The target was the ribosomal processing cysteine protease Prp from Staphylococcus.

Target sequence: MNIIVHVNILKRTIESRIYGYEVLGHADYDDYGYDIVCASISTLIFTAINSLEGVAKYKENELSIKMAENGYMFFSLPINDEDTRLNIANIILKITFIGLSSLEKEYGRYINIKTVISNI

Starting minibinder: SKEKKELIQEIIKAAKSGLKKVRKLLEEKKNSPDPEEAQRKLAGFFYGEAYFFRAIEEILEEEEKQ

Modelled complex:
Amino acid sequence: MNIIVHVNILKRTIESRIYGYEVLGHADYDDYGYDIVCASISTLIFTAINSLEGVAKYKENELSIKMAENGYMFFSLPINDEDTRLNIANIILKITFIGLSSLEKEYGRYINIKTVISNI
Amino acid sequence: SKEKKELIQEIIKAAKSGLKKVRKLLEEKKNSPDPEEAQRKLAGFFYGEAYFFRAIEEILEEEEKQ
Repeated sequence: MNIIVHVNILKRTIESRIYGYEVLGHADYDDYGYDIVCASISTLIFTAINSLEGVAKYKENELSIKMAENGYMFFSLPINDEDTRLNIANIILKITFIGLSSLEKEYGRYINIKTVISNI
Repeated sequence: SKEKKELIQEIIKAAKSGLKKVRKLLEEKKNSPDPEEAQRKLAGFFYGEAYFFRAIEEILEEEEKQ
């Protein structure tokens, strides 16, 4: 049985910047590779959120953070294209993207990454 | 640019601080009733850390090419 963690890269258009991440997965605990992938994704997402708060100076309530025990994780930047904090935020989200992409390259049967276009 | 490199250094600092907290939590879990789960979570945190810092290196290398 293949257990796949789904990572959605949130964009408003195909040409726009990433504005957030969504992770959907099962909290299954039988597979060594799945546990490694889940913990790796959690580290990347938590580090991104921590950097957005500590470096880019977003408040926690500005990031629409959702975390659930079933492995669900979500965060998104507020809708404000003129926010001066976007310089830092874009770097943080690019780091996160590269890290997740590298993980997928190494553990591709445990993780699926796709871009989701959402105008919200 | 110099401003972007300074921002990246701040991101590195924040990441290292968060990782210290994760390591403390994992040390507490060494005595957990499920040590195999604790070991798997520890390995995943180290891999996530490596992927994060490798991504920073890629961005810095792209900056040097331009």

All structures and changes in binding described here were computed, not measured.

With the starting design as the baseline, p.Phe52Ala lowered predicted affinity for the target. Phe52, in the binder's second helix, had rested against target Leu44, Thr47 and Ile95, and with alanine the binder could not be placed reliably. Trimming the ring to a methyl group probably left this largely nonpolar patch uncovered.

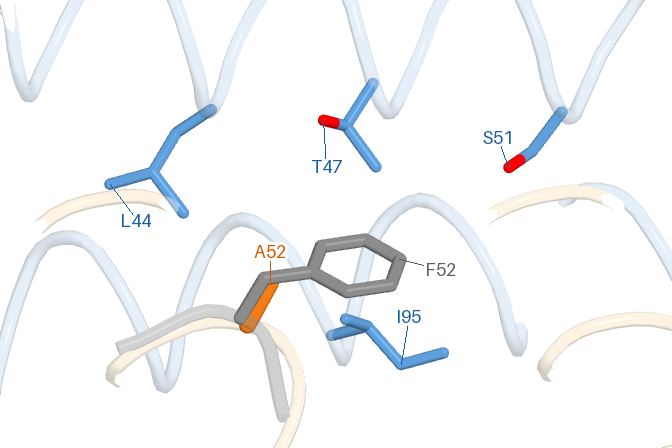
The p.Phe52Ala substitution near target Leu44, Thr47 and Ile95, with the old side chain gray, the new one orange and target residues blue. These views use one predicted model apiece and draw its polar contacts as dashes; only those that persist from model to model count as bonds in the text.

The variant combining p.Ile11Leu, p.Glu58Asp and p.Ile59Arg was predicted to be a worse binder than the baseline, and its position on the target was uncertain. Ile11, in the first helix, had touched target Val55, Ile91, Ile92 and Ile95. In the second helix, Glu58 had only grazed the target, while Ile59 had met its Lys94, Ile95 and Ile98. Arginine beside a lysine and two isoleucines may have been unwelcome, though it was not tested alone.

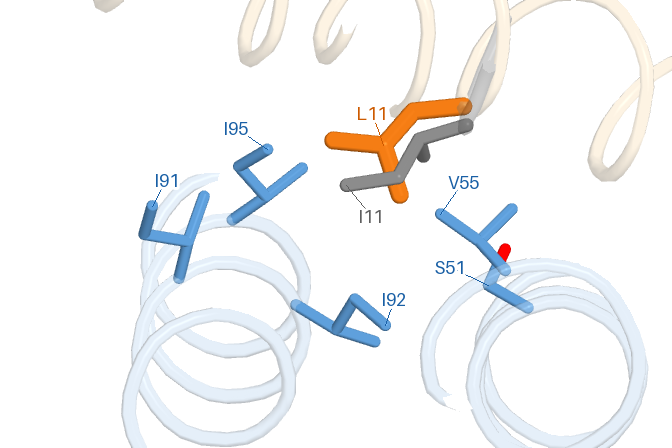
The p.Ile11Leu substitution among target Val55, Ile91, Ile92 and Ile95.

In the model, p.Glu10Asp with p.Phe52Tyr appeared to leave the binder worse at binding the target. No dependable arrangement emerged. Aspartate shortened a first-helix side chain that had reached target Val55, and tyrosine brought a hydroxyl to the patch around target Leu44 and Ile95. Burying a hydroxyl without a partner is costly, but either substitution could have been responsible.

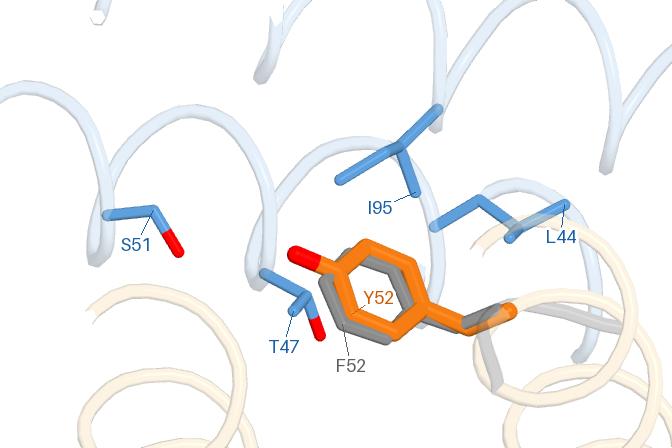
The p.Phe52Tyr substitution near target Leu44, Thr47 and Ile95.

Together, p.Arg40Glu, p.Gly44Asn and p.Tyr51Asp lowered predicted affinity relative to the baseline, leaving the complex poorly defined. All lay in the second helix. Arg40 had formed a salt bridge with target Asp35, which glutamate would be expected to repel. The backbone of Gly44 had hydrogen-bonded to target Ser40, and Tyr51 had covered target Gly99, Ser102 and Leu103 while hydrogen-bonding to Glu106. Aspartate there would also face a like charge.

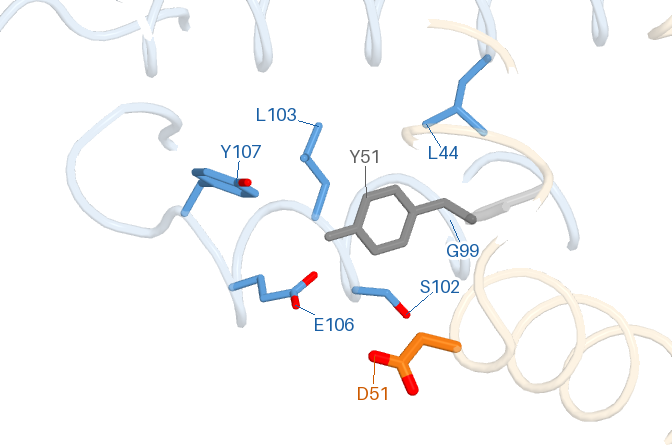
The p.Tyr51Asp substitution near target Gly99, Ser102, Leu103 and Glu106, with the variant overlaid on the earlier design's pose.

The variant with p.Ala14Gly, p.Gly18Ala and p.Tyr51Phe was a far better binder in the prediction and became the baseline. In the first helix, position 14 stayed at the fringe of target Val55, while Ala18 turned a faint touch on target Asn50 into firm contact. Phe51 gave up the hydrogen bond to target Glu106 but lay against that residue as well as Gly99, Ser102 and Leu103. Binder Leu7 and Val22 also gained contacts with target Asn87 and Phe46, respectively. The hydroxyl thus seemed dispensable, although credit could not be divided among the substitutions.

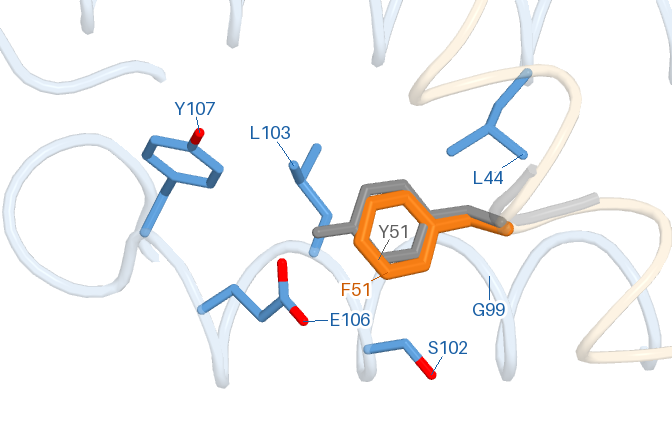
The p.Tyr51Phe substitution near target Gly99, Ser102, Leu103 and Glu106.

In the model, p.Ala43Met, p.Gly48Leu and p.Phe51Tyr left the binder far worse at binding, with no trustworthy placement. In the second helix, Ala43 had skimmed target Ile36, and Gly48 had skimmed target Ser40, Thr43 and Leu44. Tyrosine at 51 had been compatible with a defined complex in the starting design, so crowding by methionine or leucine was a plausible cause. A residue with little contact may simply have little room.

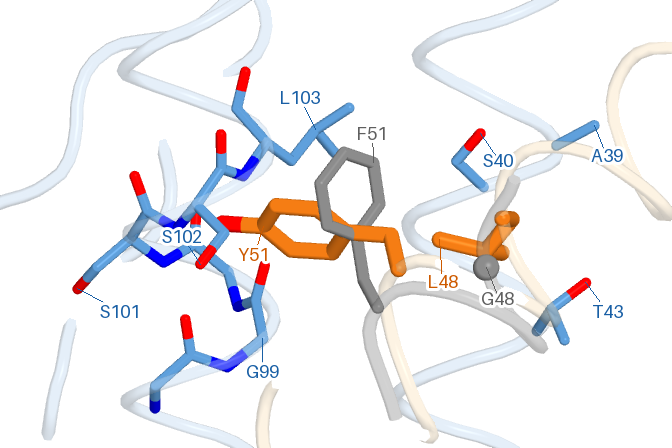
The p.Phe51Tyr and p.Gly48Leu substitutions near target Ser40, Thr43, Gly99 and Leu103, with the variant overlaid on the earlier design's pose.

Against the baseline, p.Glu49Leu with p.Glu58Tyr sharply lowered predicted affinity, and the binding arrangement became uncertain. Both second-helix glutamates had been marginal, Glu49 near target Thr43 and Glu58 near target Ile98 and Ser102. Such light contacts did not explain so large a loss.

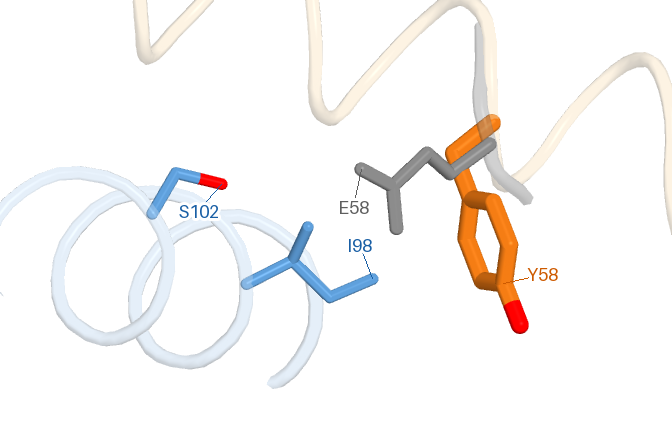
The p.Glu58Tyr substitution near target Ile98 and Ser102.

The variant carrying p.Ile11Leu, p.Gly48Tyr and p.Ile59Phe was predicted to be a far worse binder than the baseline and could not be positioned with confidence. Ile11 had nestled among target Ile88, Ile91, Ile92 and Ile95, and Ile59 against target Lys94, Ile95 and Ile98. Their replacements stayed hydrophobic but changed shape. Tyrosine at 48 again suggested crowding, though no variant isolated that position.

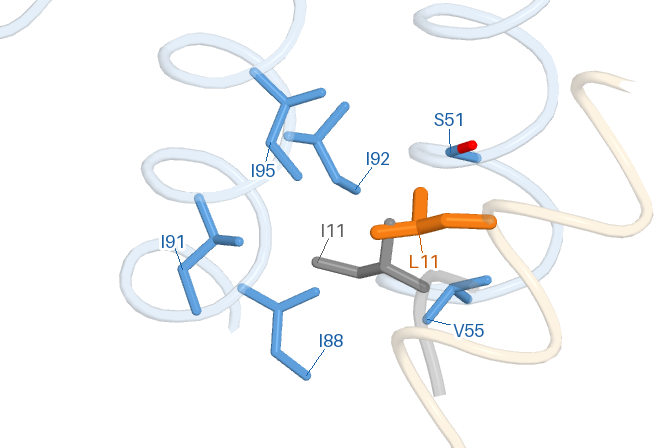
The p.Ile11Leu substitution among target Ile88, Ile91, Ile92 and Ile95.

In the model, p.Lys30Ala appeared to leave the binder better at binding, and it was carried forward. Neither residue at this loop position touched the target consistently. Elsewhere, binder Ile8 gained contact with target Ile91, Ala18 with target Ser51, and Val22 with target Asn50. Binder Leu7 lost target Asn87, and Lys4 left target Ile91 and the like-charged Lys94. The benefit was presumably indirect, perhaps a resettling of the first helix.

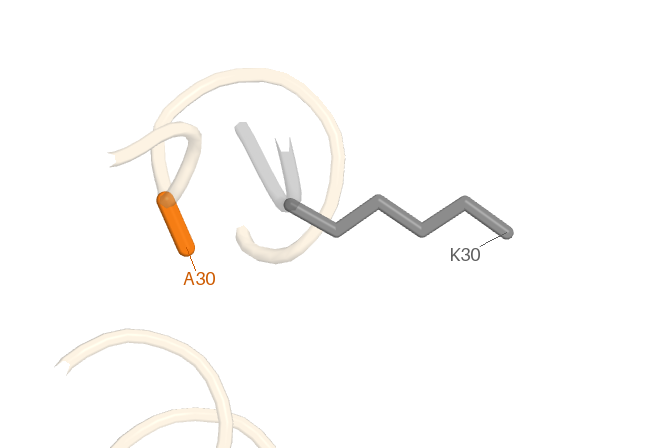
The p.Lys30Ala substitution, with the old binder overlaid on the new pose and no target residue close enough to draw.

With that design as the baseline, p.Glu36Trp plus p.Phe51Trp greatly lowered predicted affinity and gave no reliable complex. Glu36, in the second helix, had made no lasting target contact, whereas Phe51 had fitted over target Gly99, Ser102, Leu103 and Glu106. Tryptophan's double ring may have been too large for that site, although the other substitution could have contributed.

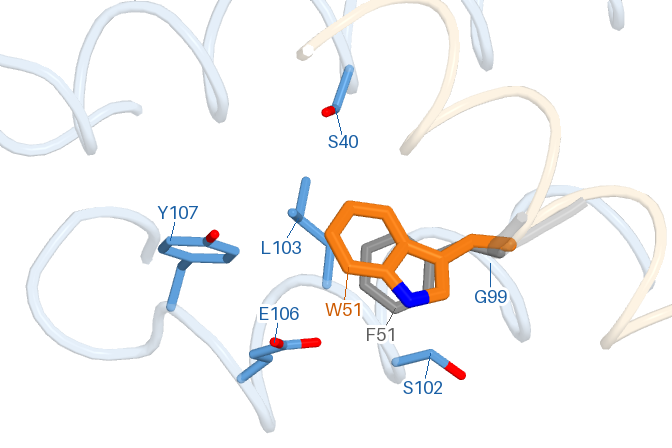
The p.Phe51Trp substitution near target Gly99, Ser102, Leu103 and Glu106.

The variant pairing p.Ile59Thr with p.Glu62Leu was a far worse binder by prediction, with its placement unresolved. Threonine offered less nonpolar surface to target Ile95 and Ile98, and leucine could not reproduce the salt bridge from Glu62 to target Lys94. This end of the second helix probably needed its hydrophobic contact, its charge pairing or both.

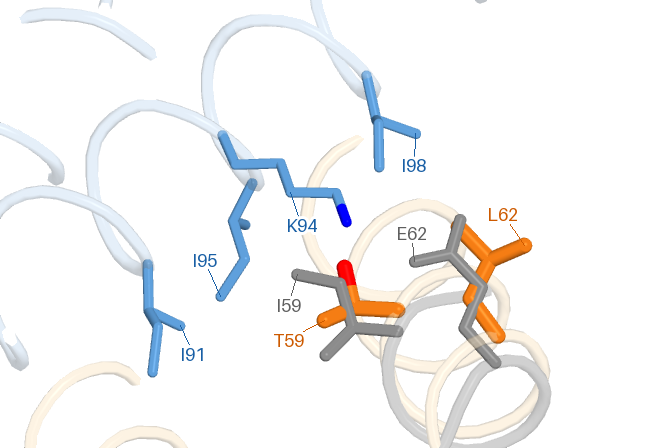
The p.Ile59Thr and p.Glu62Leu substitutions near target Lys94, Ile95 and Ile98.

In the model, p.Ala18Gln with p.Tyr47Ile left the binder better at binding, and both entered the baseline. Gln18 kept the contacts with target Asn50 and Ser51, polar neighbors that plausibly suited its amide. In the second helix, Tyr47 had leaned on target Ile36, whereas Ile47 met target Tyr107 instead. Binder Val22 also gained target Thr47. Neither substitution was tested alone.

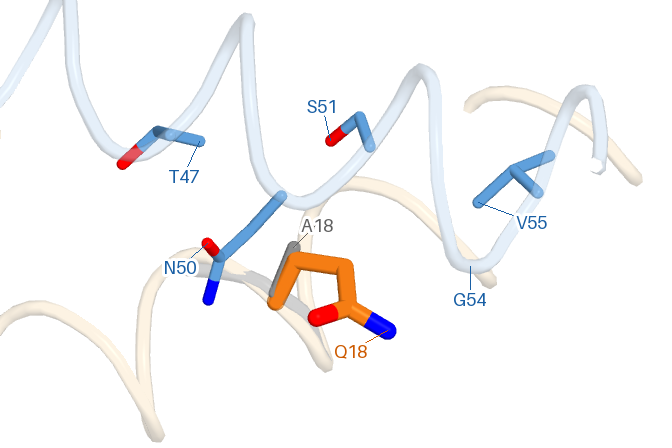
The p.Ala18Gln substitution near target Thr47, Asn50 and Ser51.

Relative to the new baseline, p.Lys4Phe, p.Lys13Glu and p.Val22Thr lowered predicted affinity. All were in the first helix. Phe4 reached target Ile91, position 13 stayed out of contact, and Thr22 lost the hold that valine had on target Phe46, Thr47 and Asn50. Binder Leu7 and Ile11 gained contacts while Ile8, Gln18 and Leu26 lost some, suggesting that the helix had shifted toward its N-terminal contacts at the expense of those farther along.

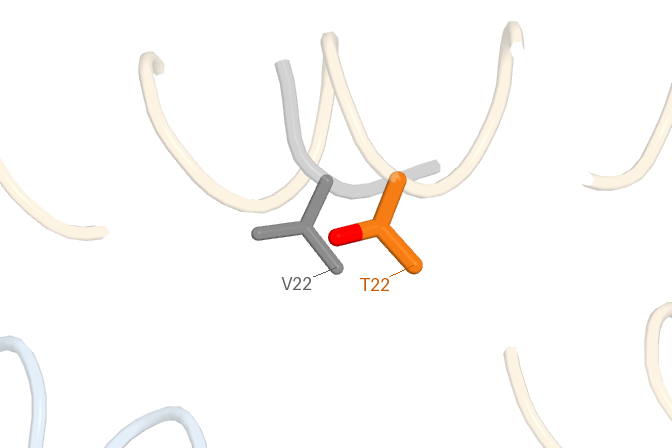
The p.Val22Thr substitution, with the old binder overlaid on the new pose and no target residue close enough to draw.

The variant with p.Val22Thr alone was predicted to be about as good a binder as the baseline, which kept valine. Threonine, similar in shape, stayed against target Phe46 and Thr47 and hydrogen-bonded to Thr47 and Asn50. Those bonds may have just repaid the cost of burying a hydroxyl. This substitution by itself therefore did not account for the preceding loss.

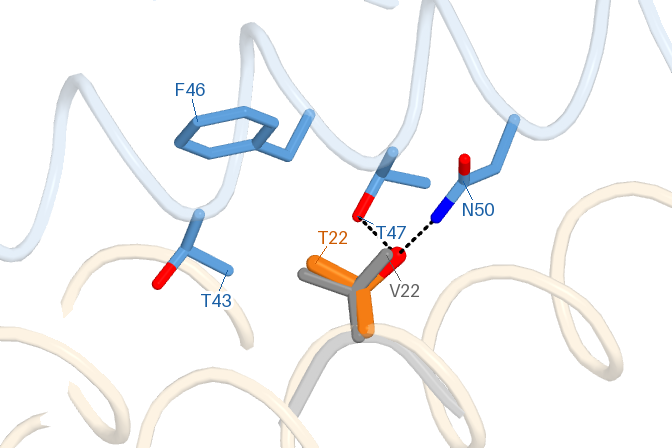
The p.Val22Thr substitution near target Phe46, Thr47 and Asn50.

In the model, p.Gln18Ala, p.Val22Thr and p.Phe52Val appeared to leave the binder worse at binding. Ala18 met target Thr47 and Asn50 rather than Asn50 and Ser51, and Thr22 moved to target Thr43. Val52 only brushed target Thr47 and Ile95, which phenylalanine had covered, and binder Leu26 and Phe45 lost contacts too. As with alanine, a smaller side chain at 52 probably underfilled the site, though the other substitutions clouded the comparison.

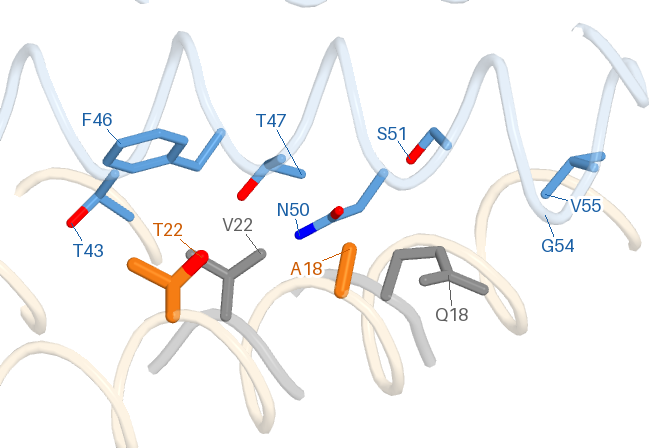
The p.Val22Thr and p.Gln18Ala substitutions near target Thr43, Thr47, Asn50 and Ser51.

Against the baseline, p.Phe45Leu lowered predicted affinity by a wide margin. Phe45, in the second helix, had pressed against target Ala39, but leucine merely grazed target Thr43. Binder Gln18 lost target Ser51, Val22 lost target Thr47 and Asn50, and Lys4 returned to the vicinity of target Lys94. The ring may have helped seat the first helix as well as supplying its own contact.

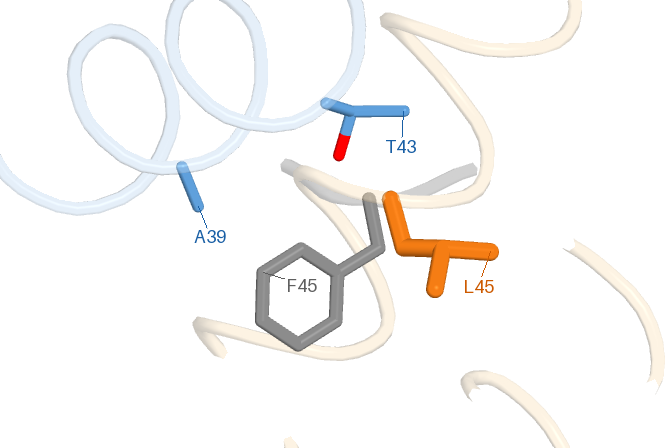
The p.Phe45Leu substitution near target Ala39 and Thr43.

The variant with p.Ile8Gln and p.Ala55Tyr was predicted to be a far worse binder than the baseline, and no convincing complex was found. Glutamine put a polar group where first-helix Ile8 had met target Ile91. Tyrosine put a large ring where second-helix Ala55 had fitted against target Ile95 and Ile98. Lost hydrophobic contact and crowding were both plausible.

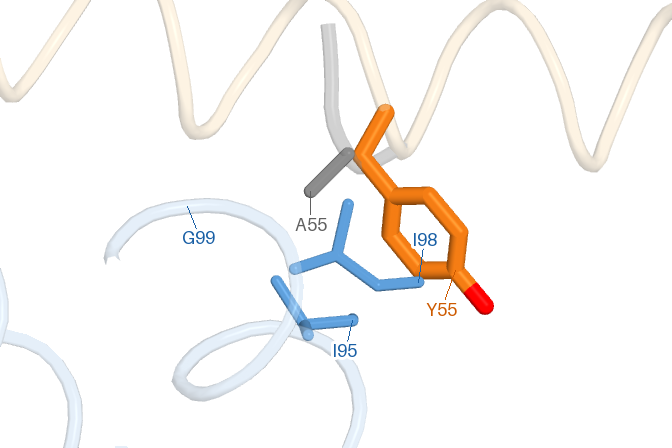
The p.Ala55Tyr substitution near target Ile95, Ile98 and Gly99.

In the model, p.Lys4Phe, p.Val22Thr and p.Ala55Gly left the binder worse at binding. Phe4 again reached target Ile91 while Thr22 lost steady contact, echoing the earlier variant that shared this pair. Lacking alanine's methyl group, Gly55 scarcely reached target Ile95 and Ile98. Glycine can also destabilize a helix, but its share of the loss was unknown.

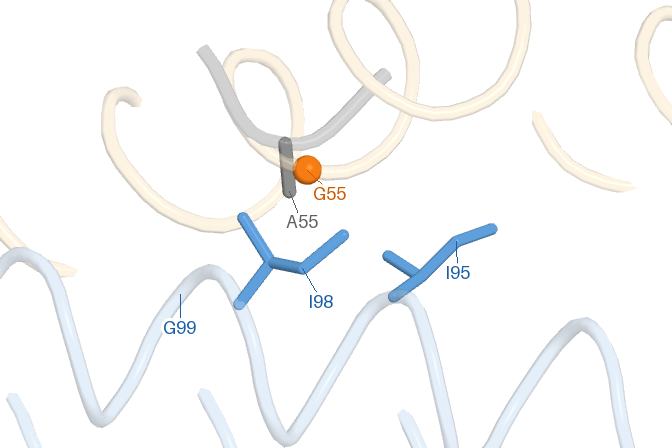
The p.Ala55Gly substitution near target Ile95, Ile98 and Gly99.

Compared with the baseline, p.Glu36Lys kept predicted affinity about level and was not adopted. Neither side chain made lasting contact with the target, which probably explained why reversing the charge mattered so little.

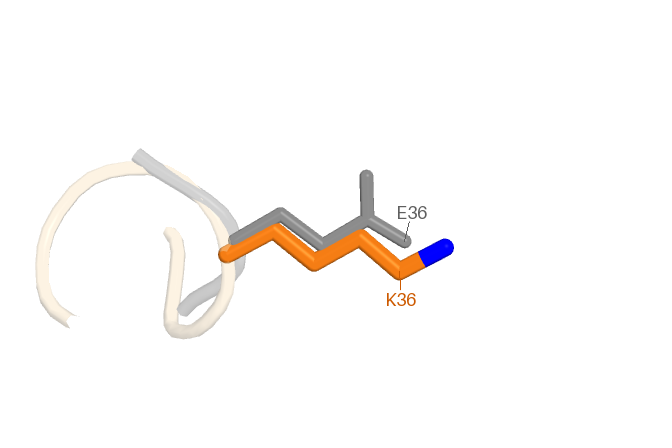
The p.Glu36Lys substitution, with no target residue close enough to draw.

The best design carried p.Ala14Gly, p.Gly18Gln, p.Lys30Ala, p.Tyr47Ile and p.Tyr51Phe. It was predicted to bind far better than the starting design, with a confidently modelled interface.

Final sequence: SKEKKELIQEIIKGAKSQLKKVRKLLEEKANSPDPEEAQRKLAGFFIGEAFFFRAIEEILEEEEKQ

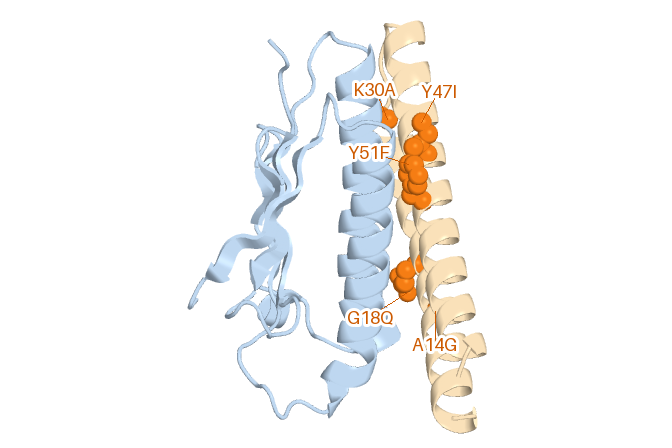
The whole final complex, with the target pale blue, the binder pale orange and side chains that differ from the start as orange spheres.

For this target, the predictions favored a second helix with phenylalanine at 45 against target Ala39, at 51 over target Gly99 and Leu103, and at 52 against target Thr47 and Ile95. The evidence was most direct at 45 and 52, where single substitutions to smaller residues weakened predicted binding. Around these rings, the best design kept glycine at 44 and 48, Ile47 against target Tyr107, and Ala55 and Ile59 against target Ile95 and Ile98. Salt bridges flanked them, from Arg40 to target Asp35 and from Glu62 to target Lys94.

On the first helix, the predictions favored hydrophobic Ile8 and Ile11 against target Ile91, glutamine at 18 beside target Asn50 and Ser51, and valine or threonine at 22 against target Phe46 and Thr47, followed by alanine at loop position 30. They disfavored variants that added bulk at 48 or 55, put tryptophan at 51, placed polar residues at 8 or 59, or removed a salt bridge, although each of those changes was seen only alongside other substitutions.